Side-chain replacements in a minibinder for a phage repressor

The target is a phage repressor from Lactobacillaceae, or possibly one domain of it.

Target sequence: MNLNIFVGQKIKHLRESHSMTQDELADKLDTTRQTISRYETGDRKTNQDTLFQLGKIFNVSINYFFPKENDTEKHDQEVSLDDVFDKNALFTYQGKKISDEDLDVIKRILESRRDK

Starting binder sequence: PPPPLPTVEQITYAFLDAVDAGRAFIRKYVPGSDRERAIRESDRMDTKAFLRALGDLVEARERLAQ

This is the structural model for those sequences.
């Protein structure tokens, strides 16, 4: 299932972005590390209830896990990959400003990758 | 013991990896007429998750600074 692979990569991204181990995520979902590994590789389908729990854990919309089908979504933040590169300031979804030091780190990484 | 906080570098690279994975999937499996729109939407959703992860980091740093 190609969609399972896509969903799994999104789960892995969220987990790693929070410096969370597979064991720690398994504890939060009341499951095993092996199950988390299978979700992330796409070997096991991540059901909707688990995706909803992941959305709560990582504070993202369930729509994050799917490539499309939520095309009625409003983009309140109005941030794209290109916009992040060019911004003089970046704000979290809670409205807190990212420090100038952190923004500079982000921009340097994005610049090294922008030709992709 | 408290878990270590992610670095901005880790969050940014995880974001770019997700963007690359989404684009690779879309280029492989989405018909050309829908591909550009699907890539824009995938990138936009990854950016939202990126900003949320950054927000979680900012909040965690603030809690530790208290």
């Amino acid at each position: 299932m190609n969609l399972n692979i896509f969903v799994g990569q999104k789960i892995k991204h969220l987990r790693e972005s929070h410096s969370m181990t597979q064991d720690e995520l398994a504890d939060k979902l009341d499951t095993t590390r092996q199950t988390i590994s299978r979700y992330e590789t796409g070997d096991r389908k991540t059901n909707q209830d688990t995706l909803f729990q992941l959305g709560k854990i990582f504070n993202v919309s369930i729509n994050y896990f799917f490539p499309k089908e939520n095309d009625t979504e409003k983009h309140d933040q109005e941030v794209s990959l290109d916009d992040v590169f060019d911004k003089n300031a970046l704000f979290t979804y809670q409205g807190k400003k990212i420090s100038d030091e952190d923004l500079d780190v982000i921009k340097r990484i994005l610049e090294s990758r922008r030709d992709k | 013991p408290p878990p270590p906080l992610p670095t901005v570098e880790q969050i940014t690279y995880a974001f770019l990896d997700a963007v690359d994975a989404g684009r690779a999937f879309i280029r492989k499996y989405v018909p050309g007429s829908d591909r550009e729109r699907a890539i824009r939407e995938s990138d936009r959703m990854d950016t939202k998750a990126f900003l949320r992860a950054l927000g979680d980091l900012v909040e965690a740093r603030e809690r530790l600074a208290q």

All structures and binding changes here are computed predictions, not laboratory measurements.

1. What does Met45→Phe do in the binder's second helix? Prediction: It greatly diminishes binding. Met45 lies against the target's Asn63 and Tyr64, whereas the Phe design cannot be placed reliably on the target. A rigid ring may not fit where a flexible chain does. The starting sequence remains the working design.

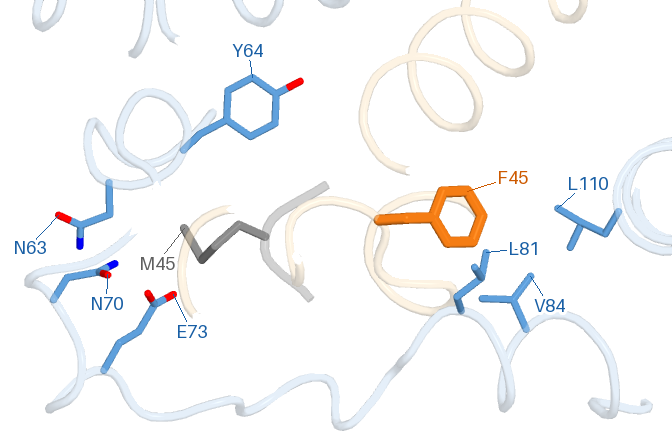
Met45→Phe overlaid on the earlier pose near target Asn63 and Tyr64, with the old side chain gray, the new one orange and target residues blue. Each close-up shows one of several predicted models, with close polar atoms joined by dashes; some don't hold up in repeat predictions, and the text doesn't count them.

2. How does the binder respond to Pro4→Leu/Thr12→Val/Ala49→Ile? Prediction: It binds much more tightly. In the second helix, Ala49 meets only the target's Tyr64, but Ile49 also reaches His13 and Leu14. In the first helix, Val12 keeps threonine's contacts with target Ile106 and Ile109, though not Leu110. Loop residue 4 loses a marginal contact with target Ser19. Fuller nonpolar packing at 49 and a hydroxyl removed from between isoleucines could both help, but neither is tested alone. This becomes the working design.

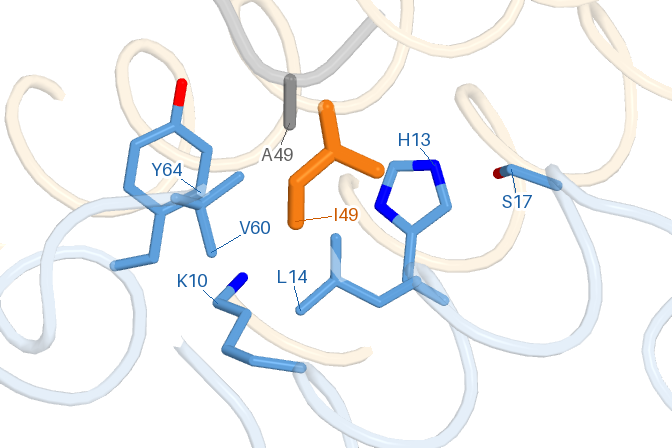
Ala49→Ile among target Lys10, His13, Leu14, Ser17, Val60 and Tyr64.

3. What follows from Ile11→Glu in the binder's first helix? Prediction: Affinity drops sharply. Ile11 only grazes the target's Ser17, and Glu11 contacts it more fully, but packing elsewhere is lost, including binder Glu9 against target Val105. The new charge may be poorly accommodated, though the local contacts do not explain so large a loss. Ile11 stays.

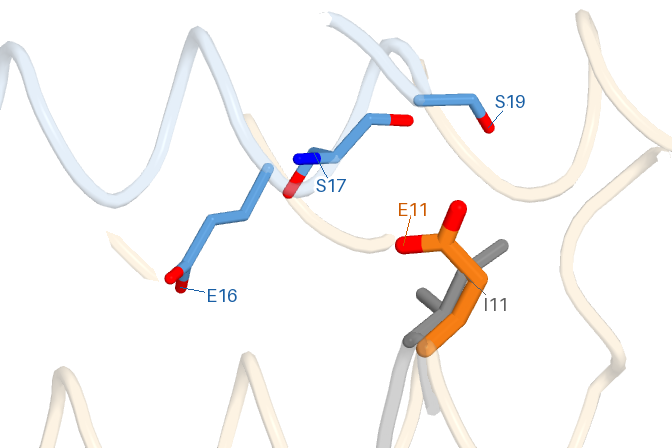
Ile11→Glu beside target Glu16, Ser17 and Ser19.

4. How does the binder fare with Val8→Tyr/Phe25→Leu/Leu51→Ala? Prediction: It ranks far lower, and its position on the target becomes uncertain. Beforehand, first-helix Val8 sits against the target's Asp102, Val105 and Ile106, and Phe25 covers its N-terminal Met1, Asn2, Ile5 and Phe6. Second-helix Leu51 meets target Val79 and Leu90. Crowding at 8 or lost nonpolar surface at 25 and 51 could be responsible. None is kept.

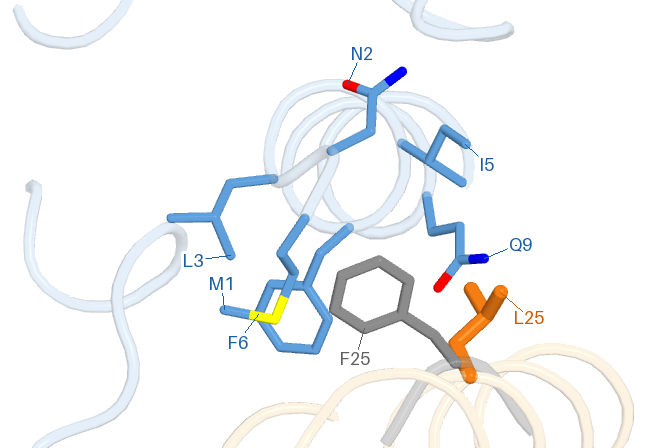
Phe25→Leu overlaid on the earlier pose near target Met1, Asn2, Ile5 and Phe6.

5. What does Asp56→Glu, which lengthens a binder acid by one carbon, change? Prediction: The calculation strongly disfavors it. Asp56, in the second helix, hydrogen-bonds to the target's His18, while Glu56 only brushes that ring. A salt bridge appears between binder Asp17 and target Arg113, but binder Met45 loses target Phe6 and Lys10. The bond to His18 probably depends on length as well as charge. Asp56 is retained.

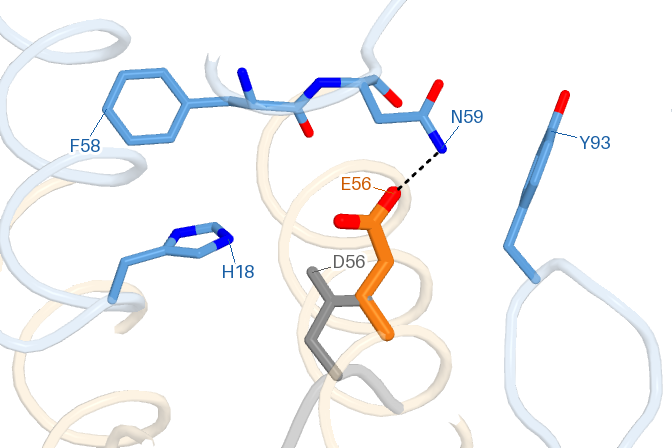
Asp56→Glu with target His18, Phe58, Asn59 and Tyr93.

6. What is the effect of Val58→Thr in the binder's second helix? Prediction: Binding is much weaker. Val58 rests against the target's Lys96, whereas Thr58 makes only a glancing contact with Ile98. Binder Asp56 and Glu62 also lose packing against target His18 and Lys96, respectively. The two side chains have nearly the same shape, which suggests that a hydroxyl suits this spot less well than a methyl. Val58 stays.

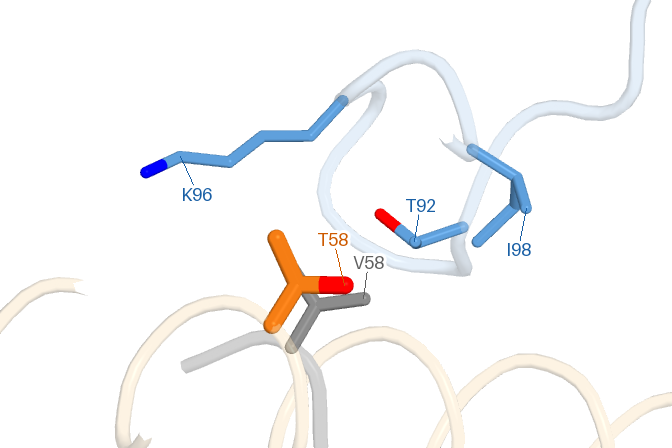
Val58→Thr near target Thr92, Lys96 and Ile98.

7. Where does Leu54→Phe, in the same binder helix, leave the design? Prediction: Expected affinity falls steeply. Leu54 nestles against the target's Ile98 and Ile106, and with Phe no dependable binding arrangement emerges. Both residues are hydrophobic, so the likely problem is how a broad, flat ring fits this space. The working design keeps Leu54.

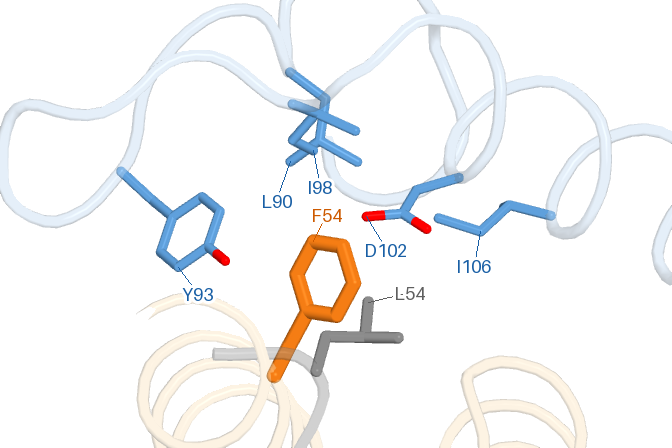
Leu54→Phe among target Leu90, Tyr93, Ile98, Asp102 and Ile106.

8. What comes of Ala21→Gln in the binder's first helix? Prediction: It boosts binding. Ala21 simply touches the target's Gln9, while Gln21 hydrogen-bonds to it through the binder backbone. Binder Val30 also gains a contact with target Met1. Since the bond uses the backbone, the benefit may come from a small adjustment in how the helix sits. Gln21 joins the working design.

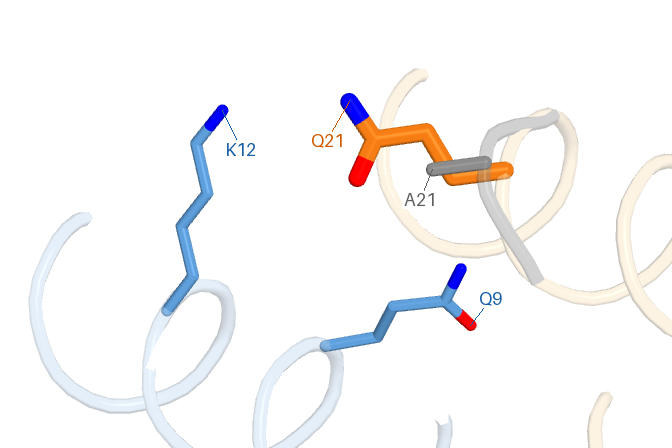
Ala21→Gln beside target Gln9 and Lys12.

9. How does Lys48→His in the binder's second helix compare? Prediction: It ranks lower. Lys48 lies along the target's Tyr64. His48 keeps that contact and adds packing and a hydrogen bond with Tyr93, but binder Ile49 loses target Tyr64 and binder Val30 loses target Met1. The ring may gain its contacts at the expense of its neighbor's fit. Lys48 remains.

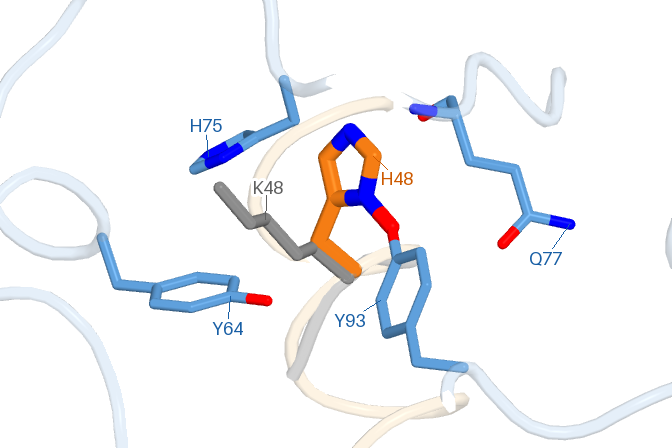
Lys48→His with target Tyr64, His75, Gln77 and Tyr93.

10. What happens with Val12→Leu/Arg37→Asn/Lys48→Gln in the binder? Prediction: The calculation disfavors the combination by a wide margin. Leu12 meets the target's Ile106 and Ile109, as valine does. In the second helix, Asn37 gives up arginine's faint contact with target Glu69, and Gln48 no longer holds Tyr64. Binder Phe15 also loses target His13. Lysine's long chain may suit position 48 better than either His or Gln, but the blame here cannot be divided. All three are dropped.

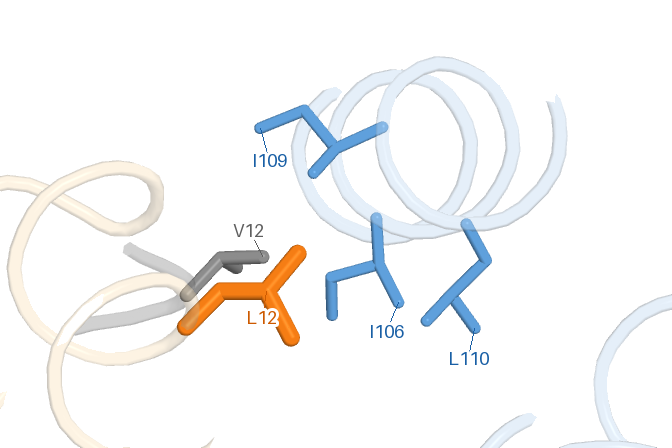
Val12→Leu facing target Ile106, Ile109 and Leu110.

11. And what of the binder replacements Leu5→Phe/Val19→Lys/Leu54→Ile? Prediction: Together they reduce affinity. Loop residue 5 goes from no lasting contact to skimming the target's Ser19, and first-helix residue 19 has no stable partner either way. Ile54 touches target Ile98, as leucine does, while binder Val30 loses target Met1. These small differences offer no clear explanation. The working design is unchanged.

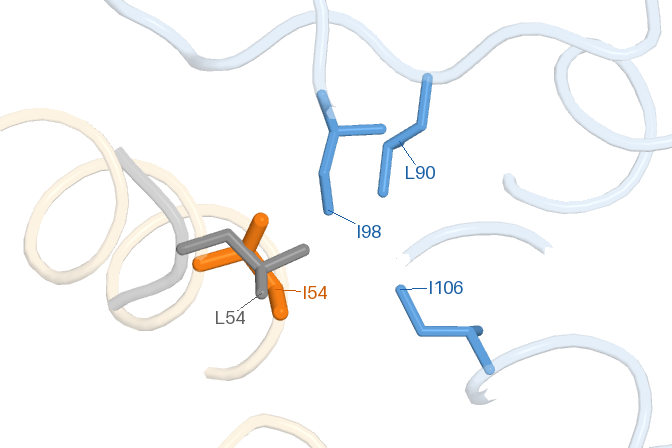
Leu54→Ile near target Leu90, Ile98 and Ile106.

12. What does Ala18→Gly/Gln21→Arg/Arg44→Lys do to the binder? Prediction: It binds far more weakly. Ala18 sits against the target's His13, which Gly18 hardly reaches. Arg21 still touches target Gln9 but lacks the hydrogen bond and brings positive charge near Lys12. In the second helix, Lys44 fails to keep arginine's salt bridge with target Glu78. A more flexible helix, charge repulsion and the lost bridge could each contribute. None is carried forward.

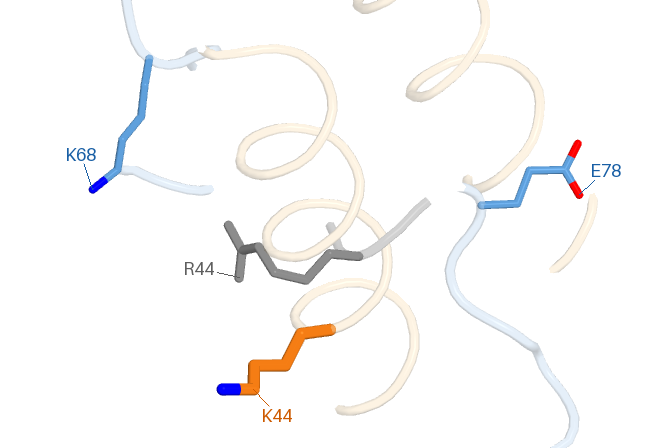
Arg44→Lys with target Lys68 and Glu78.

13. How does Ile49→Thr in the binder's second helix turn out? Prediction: Binding is greatly diminished. In the working design, Ile49 fits among the target's Lys10, His13, Leu14 and Tyr64, but the Thr design has no trustworthy placement. Threonine keeps the branching while being smaller and polar. Since alanine supports a bound arrangement in the starting design, burying a hydroxyl may matter as well as losing bulk. Ile49 stays.

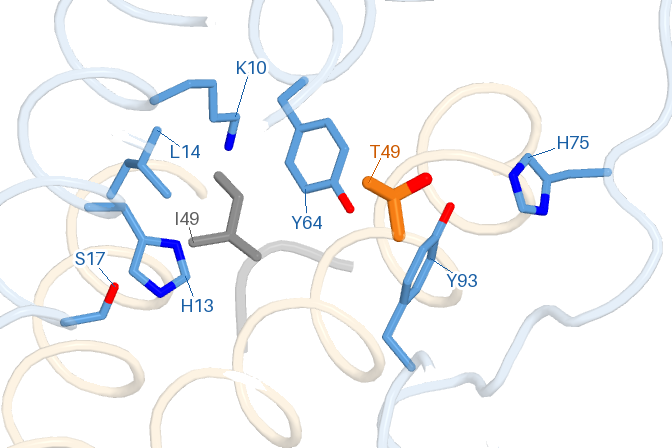
Ile49→Thr overlaid on the earlier pose among target Lys10, His13, Leu14 and Tyr64.

14. What results from Asp46→Gln in the same binder helix? Prediction: The design ranks much lower. Asp46 forms a salt bridge with the target's Lys10 and a hydrogen bond with His13. Gln46 holds neither, the binder shifts, and its Pro6 leaves target His18 and Ser19. A short, negatively charged side chain seems to help fix the whole binder in place. Asp46 is kept.

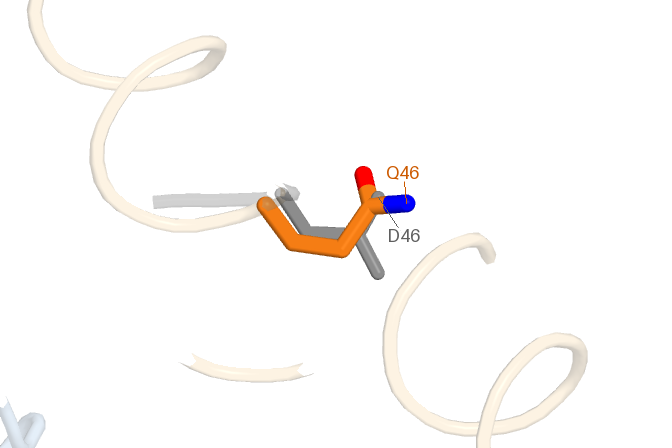
Asp46→Gln with the old binder overlaid on the new pose, no target residue being near enough to draw.

15. How do the binder replacements Pro6→Leu/Ala14→Leu/Thr47→Leu perform? Prediction: They markedly reduce affinity. Loop residue 6 trades the target's His18 for Ser17 while keeping Ser19. First-helix Leu14 keeps target Glu16, loses Ser17 and gains a backbone hydrogen bond to His13. Second-helix Leu47 presses more firmly than threonine on target Val79 and Ser80. Hydrogen bonds to target Tyr93 and Gln94 appear elsewhere, but binder Gln21 loses its bond to target Gln9 and binder Arg44 its bridge to target Glu78. The added bulk may reseat the binder, with no single replacement identifiable as the cause. None is adopted.

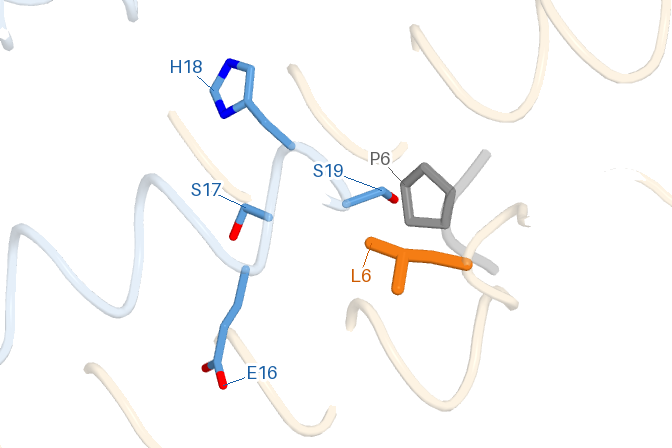
Pro6→Leu beside target Glu16, Ser17, His18 and Ser19.

16. What about Val8→His in the binder's first helix? Prediction: It is strongly disfavored. Val8 tucks against the target's Asp102, Val105 and Ile106, whereas the His design finds no well-defined position. The earlier design containing Tyr8 behaves similarly, though with other replacements present, so this site probably prefers a compact nonpolar group to a ring. Val8 remains.

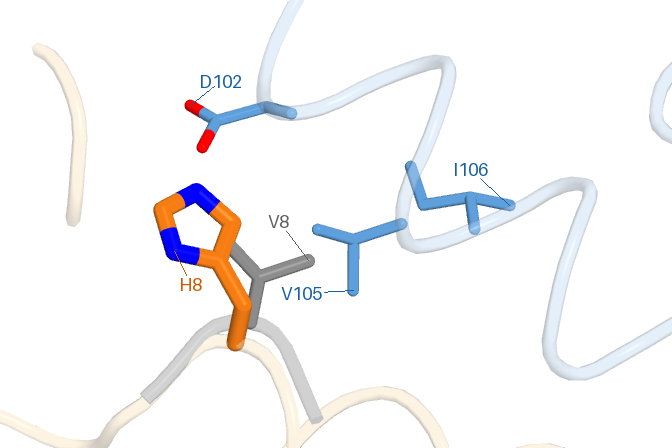
Val8→His overlaid on the earlier pose near target Asp102, Val105 and Ile106.

The best design overall is design 8, which carries Pro4→Leu/Thr12→Val/Ala21→Gln/Ala49→Ile. It is predicted to bind much more tightly than the starting binder, with a confidently modelled interface.

Final binder sequence: PPPLLPTVEQIVYAFLDAVDQGRAFIRKYVPGSDRERAIRESDRMDTKIFLRALGDLVEARERLAQ

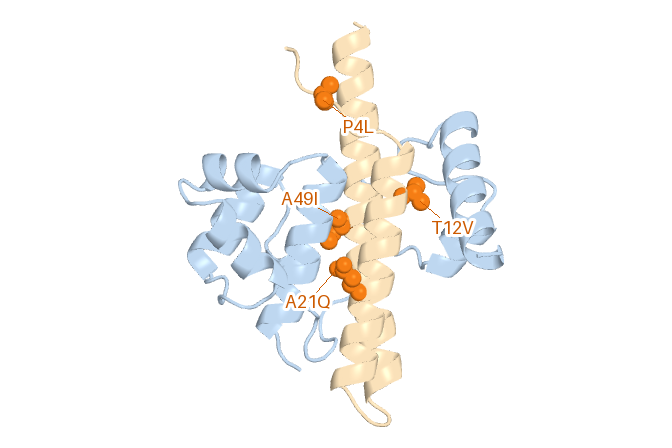
The whole final complex, with the target pale blue, the binder pale orange and side chains that differ from the start as orange spheres.

For this target, the predictions favor nonpolar side chains of closely matched shape. On the binder, that means Val8 against target Val105 and Ile106, flexible Met45 near target Phe6 and Phe65, Ile49 among target His13, Leu14 and Tyr64, Leu54 at target Ile98, and Val58 nearby. Binder Val12, Phe25 and Leu51 add packing, though they are tested only in combinations.

Among the binder's polar residues, the predictions favor Asp46 for target Lys10 and His13, Asp56 for target His18, Gln21 beside target Gln9, and Lys48 along target Tyr64. Binder Arg44 pairs with target Glu78, but its value is not isolated.

The calculations argue against rings at binder positions 8, 45, 48 and 54, threonine at 49 or 58, glutamate at 11, lengthening Asp56 and replacing Asp46 with neutral glutamine. Here, new contacts do not by themselves improve predicted binding, especially when established ones are lost.